Q: The target is an anti-sigma factor antagonist from Streptomyces: MGSDPKADPTTMHPAQNTDTATPSGPRTVLTLTGALDMDTCPRVTVTTDTLTLDGNTLVLDLSAVTFMDSSGLNMLLTLRNRAEAEQGTLELRGLPGQVLRLLDITGTRDLFILAP

The starting nanobody, numbered sequentially along its chain, is: QLQLVESGGGLVQPGGSLRLSCEASGFTSSFFFSGWYRQAPGKQRELVAFISSANIKAYADSVKGRFTISRDNAKNTVYLQMNSLRPEDTAIYYCAALTLRRDKIEEYWGKGTPVTVSS

Structure prediction before any mutation:
């Protein structure tokens, strides 16, 4: 039985991967890097458009994000609204200080699920 | 000289409706973000509704389906239509607008308009 294998070897943490280390449900982890602005957010959207969110959790790892402007916040809000509409879940993790400050100032922190 | 002025608050019975207005004066360019926030006695200020420069809207779970945020750019005014009001909606309601450029955030807040929902 049991946890065959107890630890999925594919969860040995590549920078971008689907995190399936637990049997609790399907999760996709996207690691974002650099600035989230008008020039970069479309590439993230192209990637997230390929994902099926229905019944799934999308985790955005922001730990390597250096800056986020209004385009980045709009992108996150759009993804949150899409996840809700598609019966999926959006989680954010690894929020850098500038991103946290933006969410706190706008009061939008409570709209997002923050993952450990 | 940028200024936000809320209006439309008051006393209303449960189940009633109010429309809050937030008129911005002295602004020559559009906001990137606008929102309505509320603070009940003894509680922290919380976001009620948000509208981005791209007209992306979001609502707190507690008001979803009952409140609607909208914007009239010709009047430089943001509205919060509040329907099916409940006693727990009692709070001082503040509008806020944010400008955001690269790494600089400037916040503008109104003085607040009180809303009391009571029979």
């Amino acid at each position: 039985m049991g946890s065959d294998p107890k630890a999925d070897p594919t969860t040995m943490h590549p920078a971008q991967n689907t995190d399936t280390a637990t049997p609790s449900g399907p999760r996709t982890v996207l690691t974002l890097t650099g600035a989230l602005d008008m020039d970069t957010c479309p590439r993230v959207t192209v990637t997230t458009d390929t994902l099926t969110l229905d019944g799934n959790t999308l985790v955005l790892d922001l730990s390597a994000v250096t800056f986020m402007d209004s385009s980045g916040l709009n992108m996150l809000l759009t993804l949150r609204n899409r996840a809700e509409a598609e019966q999926g879940t959006l989680e954010l993790r690894g929020l850098p200080g500038q991103v946290l400050r933006l969410l706190d100032i706008t009061g939008t922190r409570d709209l997002f699920i923050l993952a450990p | 000289q940028l200024q936000l002025v809320e209006s439309g608050g008051g006393l209303v019975q449960p189940g009633g409706s109010l429309r809050l207005s937030c008129e911005a004066s002295g602004f020559t360019s559009s906001f990137f973000f606008s929102g309505w926030y509320r603070q009940a006695p003894g509680k922290q200020r919380e976001l009620v509704a948000f509208i981005s420069s791209a007209n992306i809207k979001a609502y707190a779970d507690s008001v979803k389906g009952r409140f609607t945020i909208s914007r009239d750019n010709a009047k430089n005014t943001v509205y919060l239509q509040m329907n099916s009001l409940r006693p727990e909606d009692t709070a001082i309601y503040y509008c806020a607008a944010l400008t955001l450029r690269r790494d600089k955030i400037e916040e503008y807040w109104g003085k607040g308009t009180p809303v009391t929902v009571s029979s």

A: All structures and binding outcomes here are computed by a model, not measured.

Q: Round one changes the binder's serine 52 to glutamate and serine 53 to aspartate, in CDR2. Ser52 hydrogen-bonds to target Asn74, which Ser53 only grazes. What happens?

A: The variant is a poorer predicted binder than the start, and the model cannot place it confidently. Two negative charges may be hard to accommodate beside the neutral Asn74.

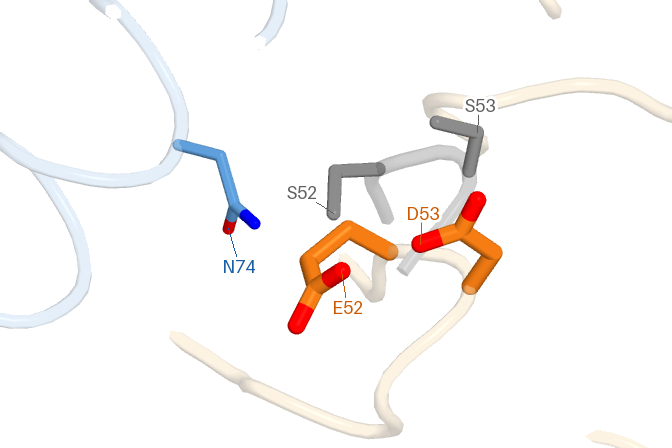
Serine 52 to glutamate and serine 53 to aspartate near target Asn74, with old side chains gray, new ones orange and target residues blue. These views use one predicted model apiece and draw its polar contacts as dashes; the text goes by what most predictions agree on, which may be fewer bonds.

Q: Round two takes phenylalanine 33 to leucine in CDR1 and isoleucine 56 to aspartate in CDR2. Phe33 rests against target Ser70 and Leu73, and Ile56 against target Leu77.

A: By the model, this pair is less likely to bind. No reliable pose emerges. Both swaps remove hydrophobic surface facing a target helix, so either could be responsible.

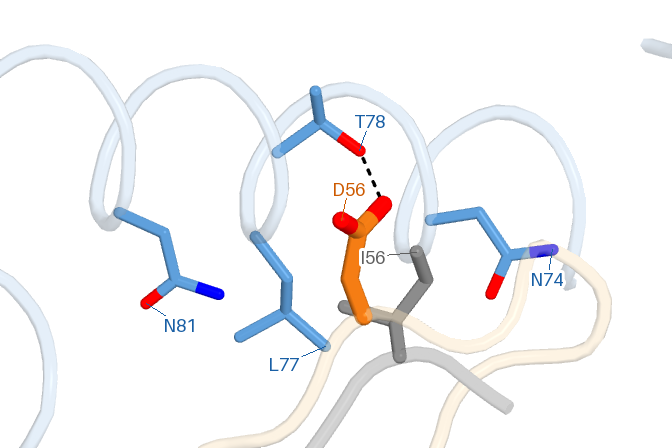
Isoleucine 56 to aspartate, with target Asn74, Leu77, Thr78 and Asn81.

Q: What about serine 52 to glycine with isoleucine 56 to leucine, at the contacts with target Asn74 and Leu77?

A: That gives a poorer predicted binder, with an uncertain placement. Glycine has no hydroxyl to offer Asn74, and leucine branches differently from isoleucine; either might loosen the fit.

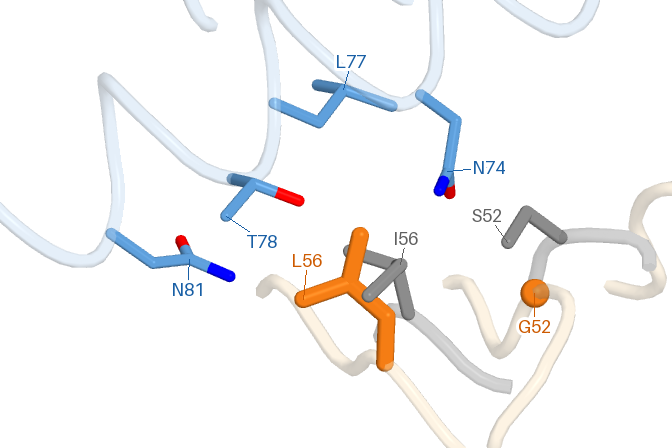
Isoleucine 56 to leucine and serine 52 to glycine, with target Asn74, Leu77, Thr78 and Asn81.

Q: Round four changes only phenylalanine 50 to tyrosine. This CDR2 ring lies against target Leu77 and Thr108.

A: The model makes it less likely to bind and settles on no pose. Tyrosine adds just a hydroxyl, so this spot may lack room or a hydrogen-bonding partner for it.

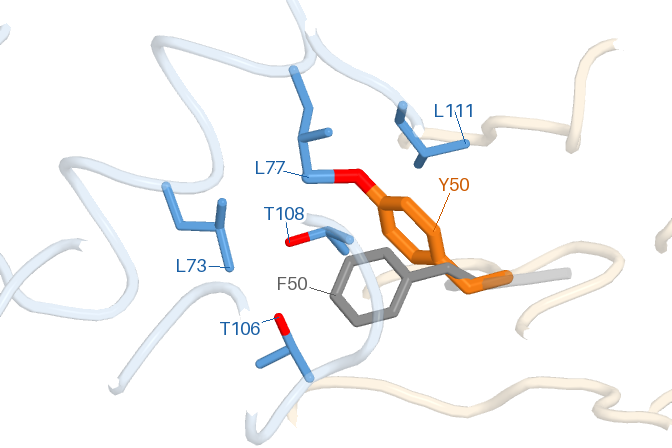
Phenylalanine 50 to tyrosine among target Leu73, Leu77, Thr106, Thr108 and Leu111.

Q: Next come phenylalanine 33 to isoleucine and isoleucine 56 to tyrosine, where the old residues cover target Ser70, Leu73 and Leu77.

A: The result is a poorer predicted binder whose contacts cannot be read reliably. Removing a ring at one position and adding one at the other may spoil the match to the helix.

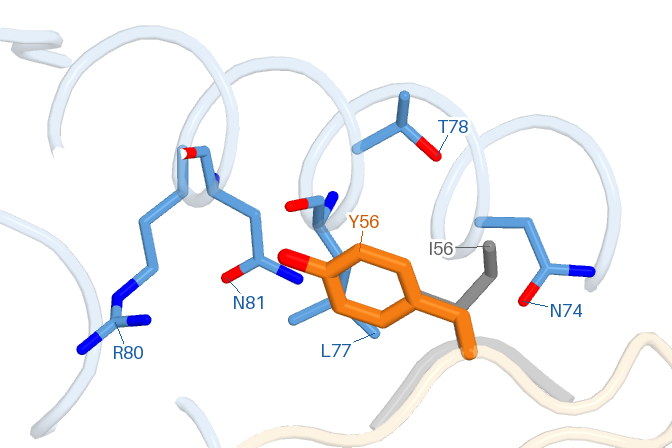
Isoleucine 56 to tyrosine, laid onto the earlier design's pose, near target Asn74, Leu77, Thr78, Arg80 and Asn81.

Q: Round six pairs isoleucine 56 to leucine, beside target Leu77, with leucine 100 to histidine. Leu100, in CDR3, touches target Asp69 and Leu102.

A: Binding is less likely, by the model, and the pose is unresolved. Histidine may be too polar for target Leu102, though the two swaps cannot be separated.

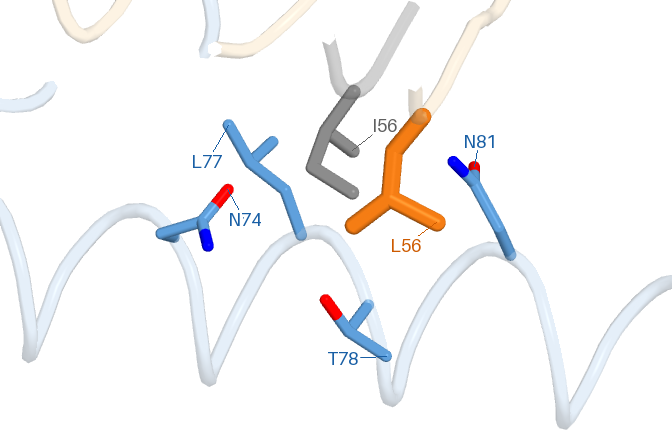
Isoleucine 56 to leucine beside target Asn74, Leu77, Thr78 and Asn81.

Q: And isoleucine 56 to aspartate alone, at the contact with target Leu77?

A: It is a poorer predicted binder, so the start remains the best design so far. There is no dependable pose, but a charged carboxylate is costly to bury against leucine, which plausibly explains the loss.

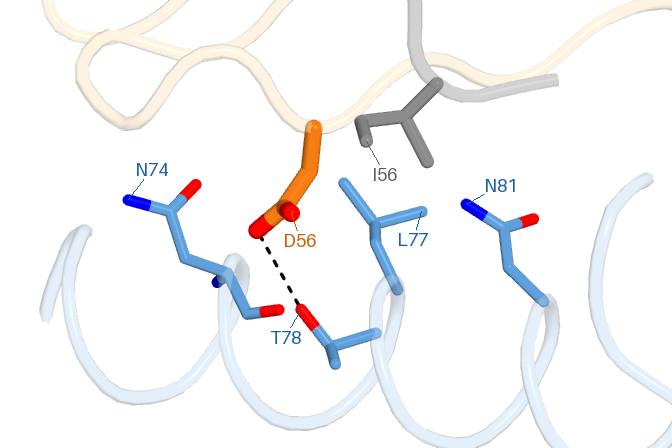
Isoleucine 56 to aspartate beside target Asn74, Leu77, Thr78 and Asn81.

Q: Round eight changes arginine 101 to serine in CDR3. The arginine has no consistent contact with the target.

A: This is a better predicted binder and becomes the best design so far, carrying Ser101 forward. The serine makes no consistent contact either, so the contacts do not explain the gain.

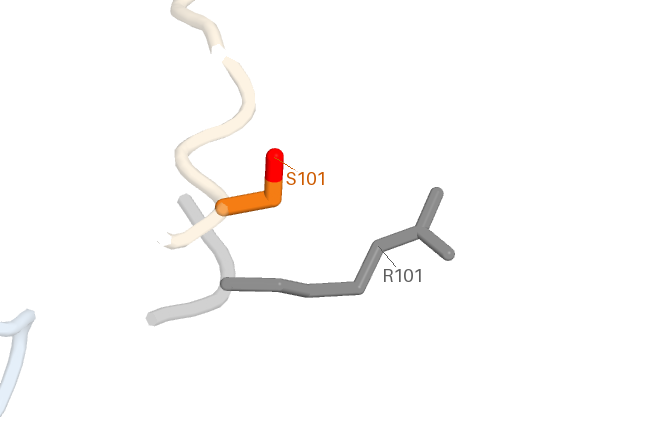
Arginine 101 to serine, with no target residue close enough to draw.

Q: From there, round nine makes phenylalanine 32 to valine and phenylalanine 33 to leucine. In this design Phe32 leans on target Ser70, while Phe33 just brushes target Thr106.

A: The model finds it about as likely to bind, and neither swap is kept. Val32 still meets Ser70, and Leu33 sits against target Leu73. Smaller hydrophobic side chains seem adequate in this part of CDR1.

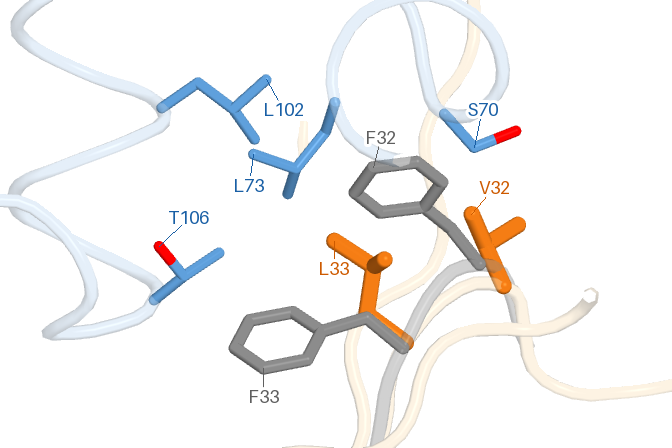
Phenylalanine 33 to leucine and phenylalanine 32 to valine, with the old binder laid onto the new pose, near target Ser70, Leu73, Leu102 and Thr106.

Q: What does leucine 100 to phenylalanine do, where the leucine touches target Asp69 and Leu102?

A: It makes a poorer predicted binder that the model cannot position with confidence. The larger ring may not fit with CDR3 as it stands.

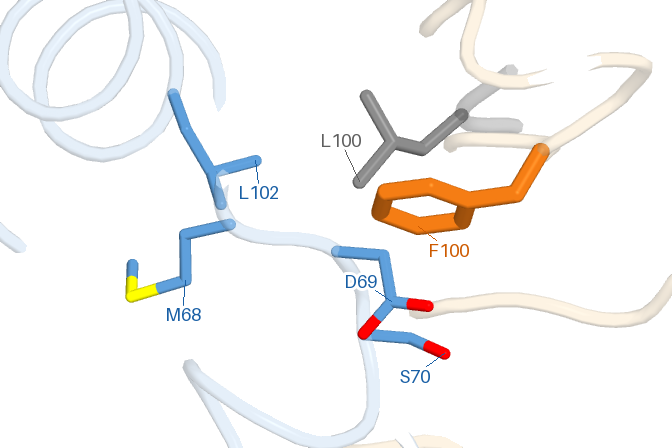
Leucine 100 to phenylalanine, with target Met68, Asp69, Ser70 and Leu102.

Q: Round eleven changes isoleucine 56 to glutamine, again opposite target Leu77.

A: This variant is less likely to bind, by the model, and has no clear pose. Glutamine is uncharged, so charge alone cannot explain this position's sensitivity. Isoleucine's compact hydrophobic shape probably matters.

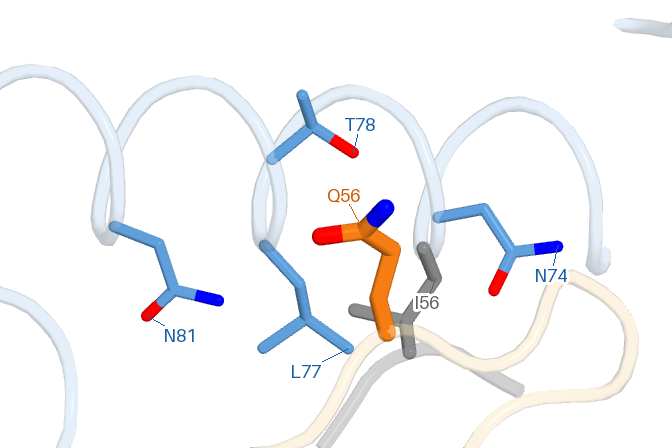
Isoleucine 56 to glutamine, with target Asn74, Leu77, Thr78 and Asn81.

Q: How about arginine 102 to methionine? This CDR3 arginine lies against Phe67 in a target loop.

A: A poorer predicted binder results, with its placement in doubt. Arginine's flat, positive tip can interact favorably with an aromatic ring, and methionine may not replace that.

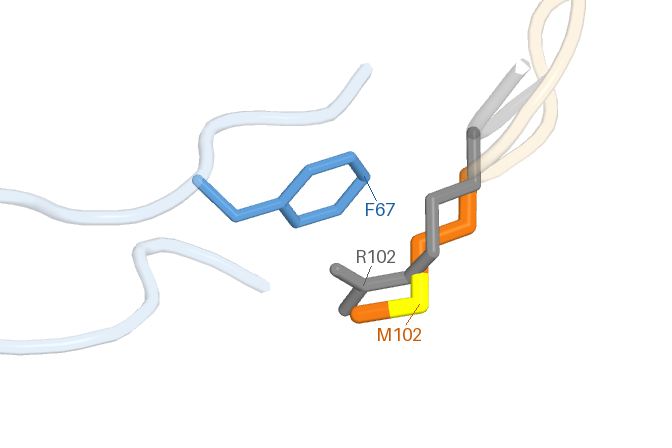
Arginine 102 to methionine beside target Phe67.

Q: Round thirteen combines phenylalanine 32 to valine with arginine 102 to glycine. The old residues touch target Ser70 and Phe67, respectively.

A: By the model, the combination is less likely to bind. Val32 keeps the Ser70 contact and binder Leu98 gains one with target Thr106, but Gly102 hardly reaches Phe67. Uncovering that ring is the likelier cause, since Val32 is tolerated in round nine, though with a different partner swap.

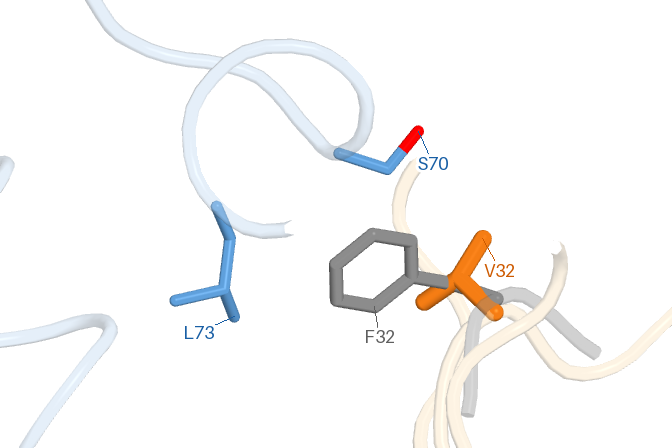
Phenylalanine 32 to valine near target Ser70 and Leu73.

Q: Round fourteen makes leucine 100 to phenylalanine and isoleucine 105 to histidine, both in CDR3. Leu100 touches target Asp69 and Leu102, and the binder's Ile105 touches target Leu102 and the target's own Ile105.

A: This is a far better predicted binder, and both swaps enter the best design so far. Phe100 nestles against target Leu102, Ile105 and Thr106, while its backbone hydrogen-bonds to target Ser70. His105 only skims target Ile105.

Phe100 alone is unfavorable in round ten, so its effect depends on binder position 105. Perhaps replacing the isoleucine frees the hydrophobic patch for the ring. His105 is not tried alone, so its own share is unknown.

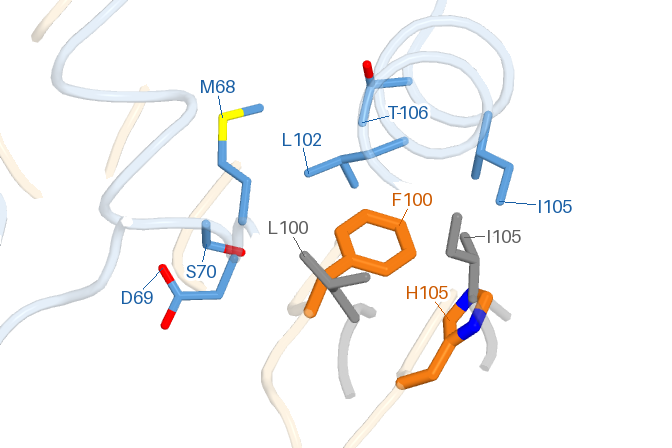
Leucine 100 to phenylalanine and isoleucine 105 to histidine, with target Asp69, Ser70, Leu102, Ile105 and Thr106.

Q: Next are alanine 58 to methionine in CDR2 and leucine 98 to glutamine in CDR3. Ala58 lightly touches target Leu77, Arg80 and Leu111, and Leu98 rests on target Thr106.

A: The model makes this one far less likely to bind. Met58 presses on those same residues and target Asn81, while Gln98 meets target Ile105 and Thr106 and hydrogen-bonds to the former's backbone. Binder Ser53 and Ala54 also pick up target Asn74. However, framework residues Tyr37 and Leu47 lose their packing against target Thr106, Gly107 and Thr108, suggesting that the swaps tilt the framework away.

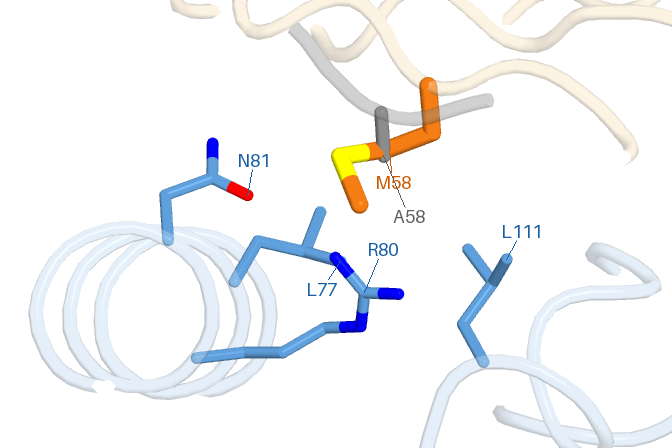
Alanine 58 to methionine among target Leu77, Arg80, Asn81 and Leu111.

Q: Round sixteen has phenylalanine 33 to tyrosine and isoleucine 56 to leucine. Phe33 now contacts target Ser70, Leu73 and Asn74, and Ile56 contacts target Leu77 and Thr78.

A: It is a far poorer predicted binder. Yet those contacts persist, Tyr33 adds hydrogen bonds to Asn74 and the Ser70 backbone, and Leu56 also reaches Asn74. The contacts do not account for the drop, and neither swap is isolated.

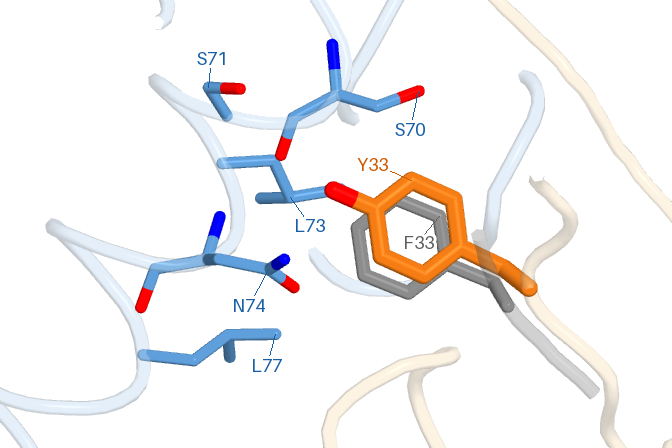
Phenylalanine 33 to tyrosine, with target Ser70, Ser71, Leu73, Asn74 and Leu77.

Q: What of arginine 102 to isoleucine with glutamate 107 to aspartate, in CDR3? Arg102 lies on target Phe67, and Glu107 grazes target Ile105.

A: Binding becomes far less likely, by the model. Ile102 still meets Phe67, while Asp107 has no lasting contact, and the backbone of binder Tyr59 gains a hydrogen bond to target Arg80. Binder Phe100 now leans on target Ser70 and Leu73, losing a backbone hydrogen bond to Ser70 and its contact with target Ile105. That rearrangement may be the cost.

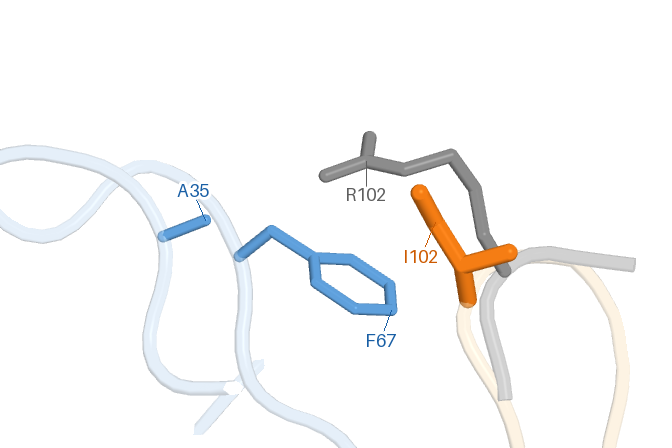
Arginine 102 to isoleucine near target Ala35 and Phe67.

Q: Round eighteen changes serine 29 to phenylalanine and serine 52 to threonine. Ser29, in CDR1, has no stable target contact, and Ser52 hydrogen-bonds to target Asn74.

A: The pair gives a better predicted binder, now the best design so far. Thr52 keeps the hydrogen bond and also fits against Asn74, while Phe29 finds no regular partner. Threonine's extra methyl is a plausible reason, but an indirect effect of Phe29 cannot be excluded.

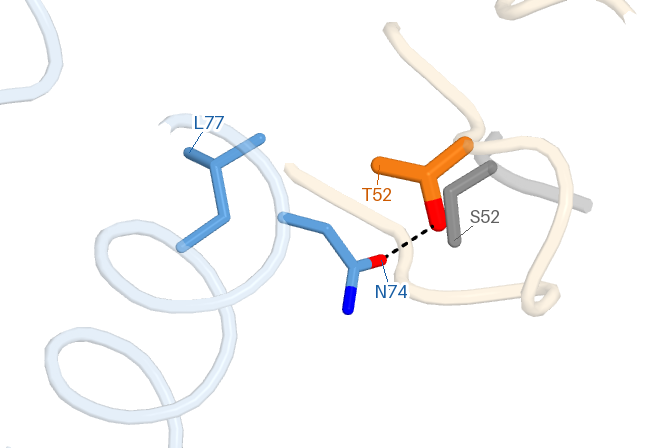
Serine 52 to threonine beside target Asn74 and Leu77.

Q: And phenylalanine 33 to leucine on that design, where the ring contacts target Ser70, Leu73 and Asn74?

A: It is a comparable predicted binder, so Phe33 stays. Leu33 retains only Ser70, and binder Leu98 loses target Thr106. As in round nine, the ring appears dispensable.

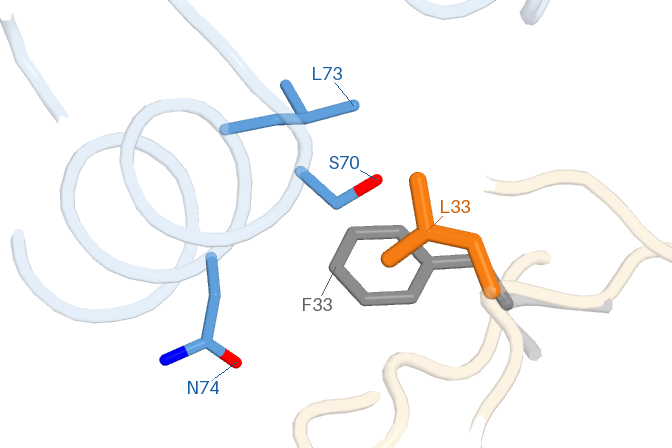
Phenylalanine 33 to leucine, with target Ser70, Leu73 and Asn74.

Q: Which design comes out best overall?

A: The one from round eighteen: QLQLVESGGGLVQPGGSLRLSCEASGFTFSFFFSGWYRQAPGKQRELVAFITSANIKAYADSVKGRFTISRDNAKNTVYLQMNSLRPEDTAIYYCAALTFSRDKHEEYWGKGTPVTVSS

It differs from the start at Phe29, Thr52, Phe100, Ser101 and His105, and is a far better predicted binder, with a confidently modelled interface.

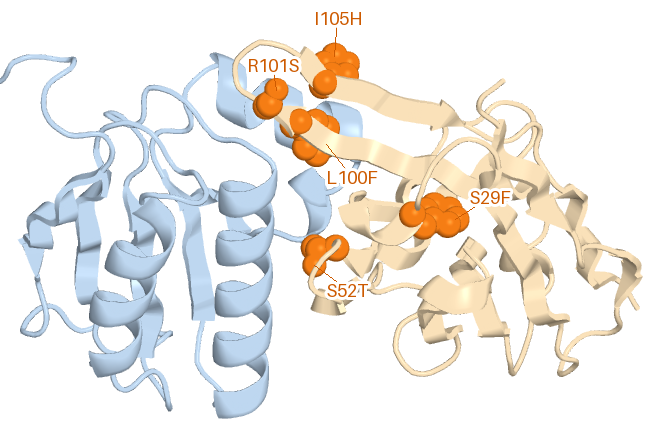
The whole final complex, with the target pale blue, the binder pale orange and side chains that differ from the start as orange spheres.

Q: So what does this target want from a binder?

A: The predictions favor hydrophobic cover for its helices. Binder Phe50 and Ile56 lie over target Leu77, while Phe100, accompanied by His105, covers target Leu102, Ile105 and Thr106. They also favor a small hydroxyl side chain at binder position 52 for target Asn74, serine over arginine at 101, and arginine at 102 for target Phe67. Position 33 accepts phenylalanine or leucine.

Around these, binder Tyr37, Leu47 and Leu98 hold the target's Thr106 to Thr108 stretch. The backbone of binder Lys57 hydrogen-bonds to target Asn81, and binder Lys64 forms a salt bridge with target Glu84, despite the like charge of target Arg80 nearby.

The predictions disfavor polar residues at binder position 56, where every variant lacking isoleucine fares worse, as well as tyrosine at 50, paired acids at 52 and 53, and Met58 combined with Gln98. Added contacts or hydrogen bonds are not enough to make a better predicted binder, particularly when existing packing is lost.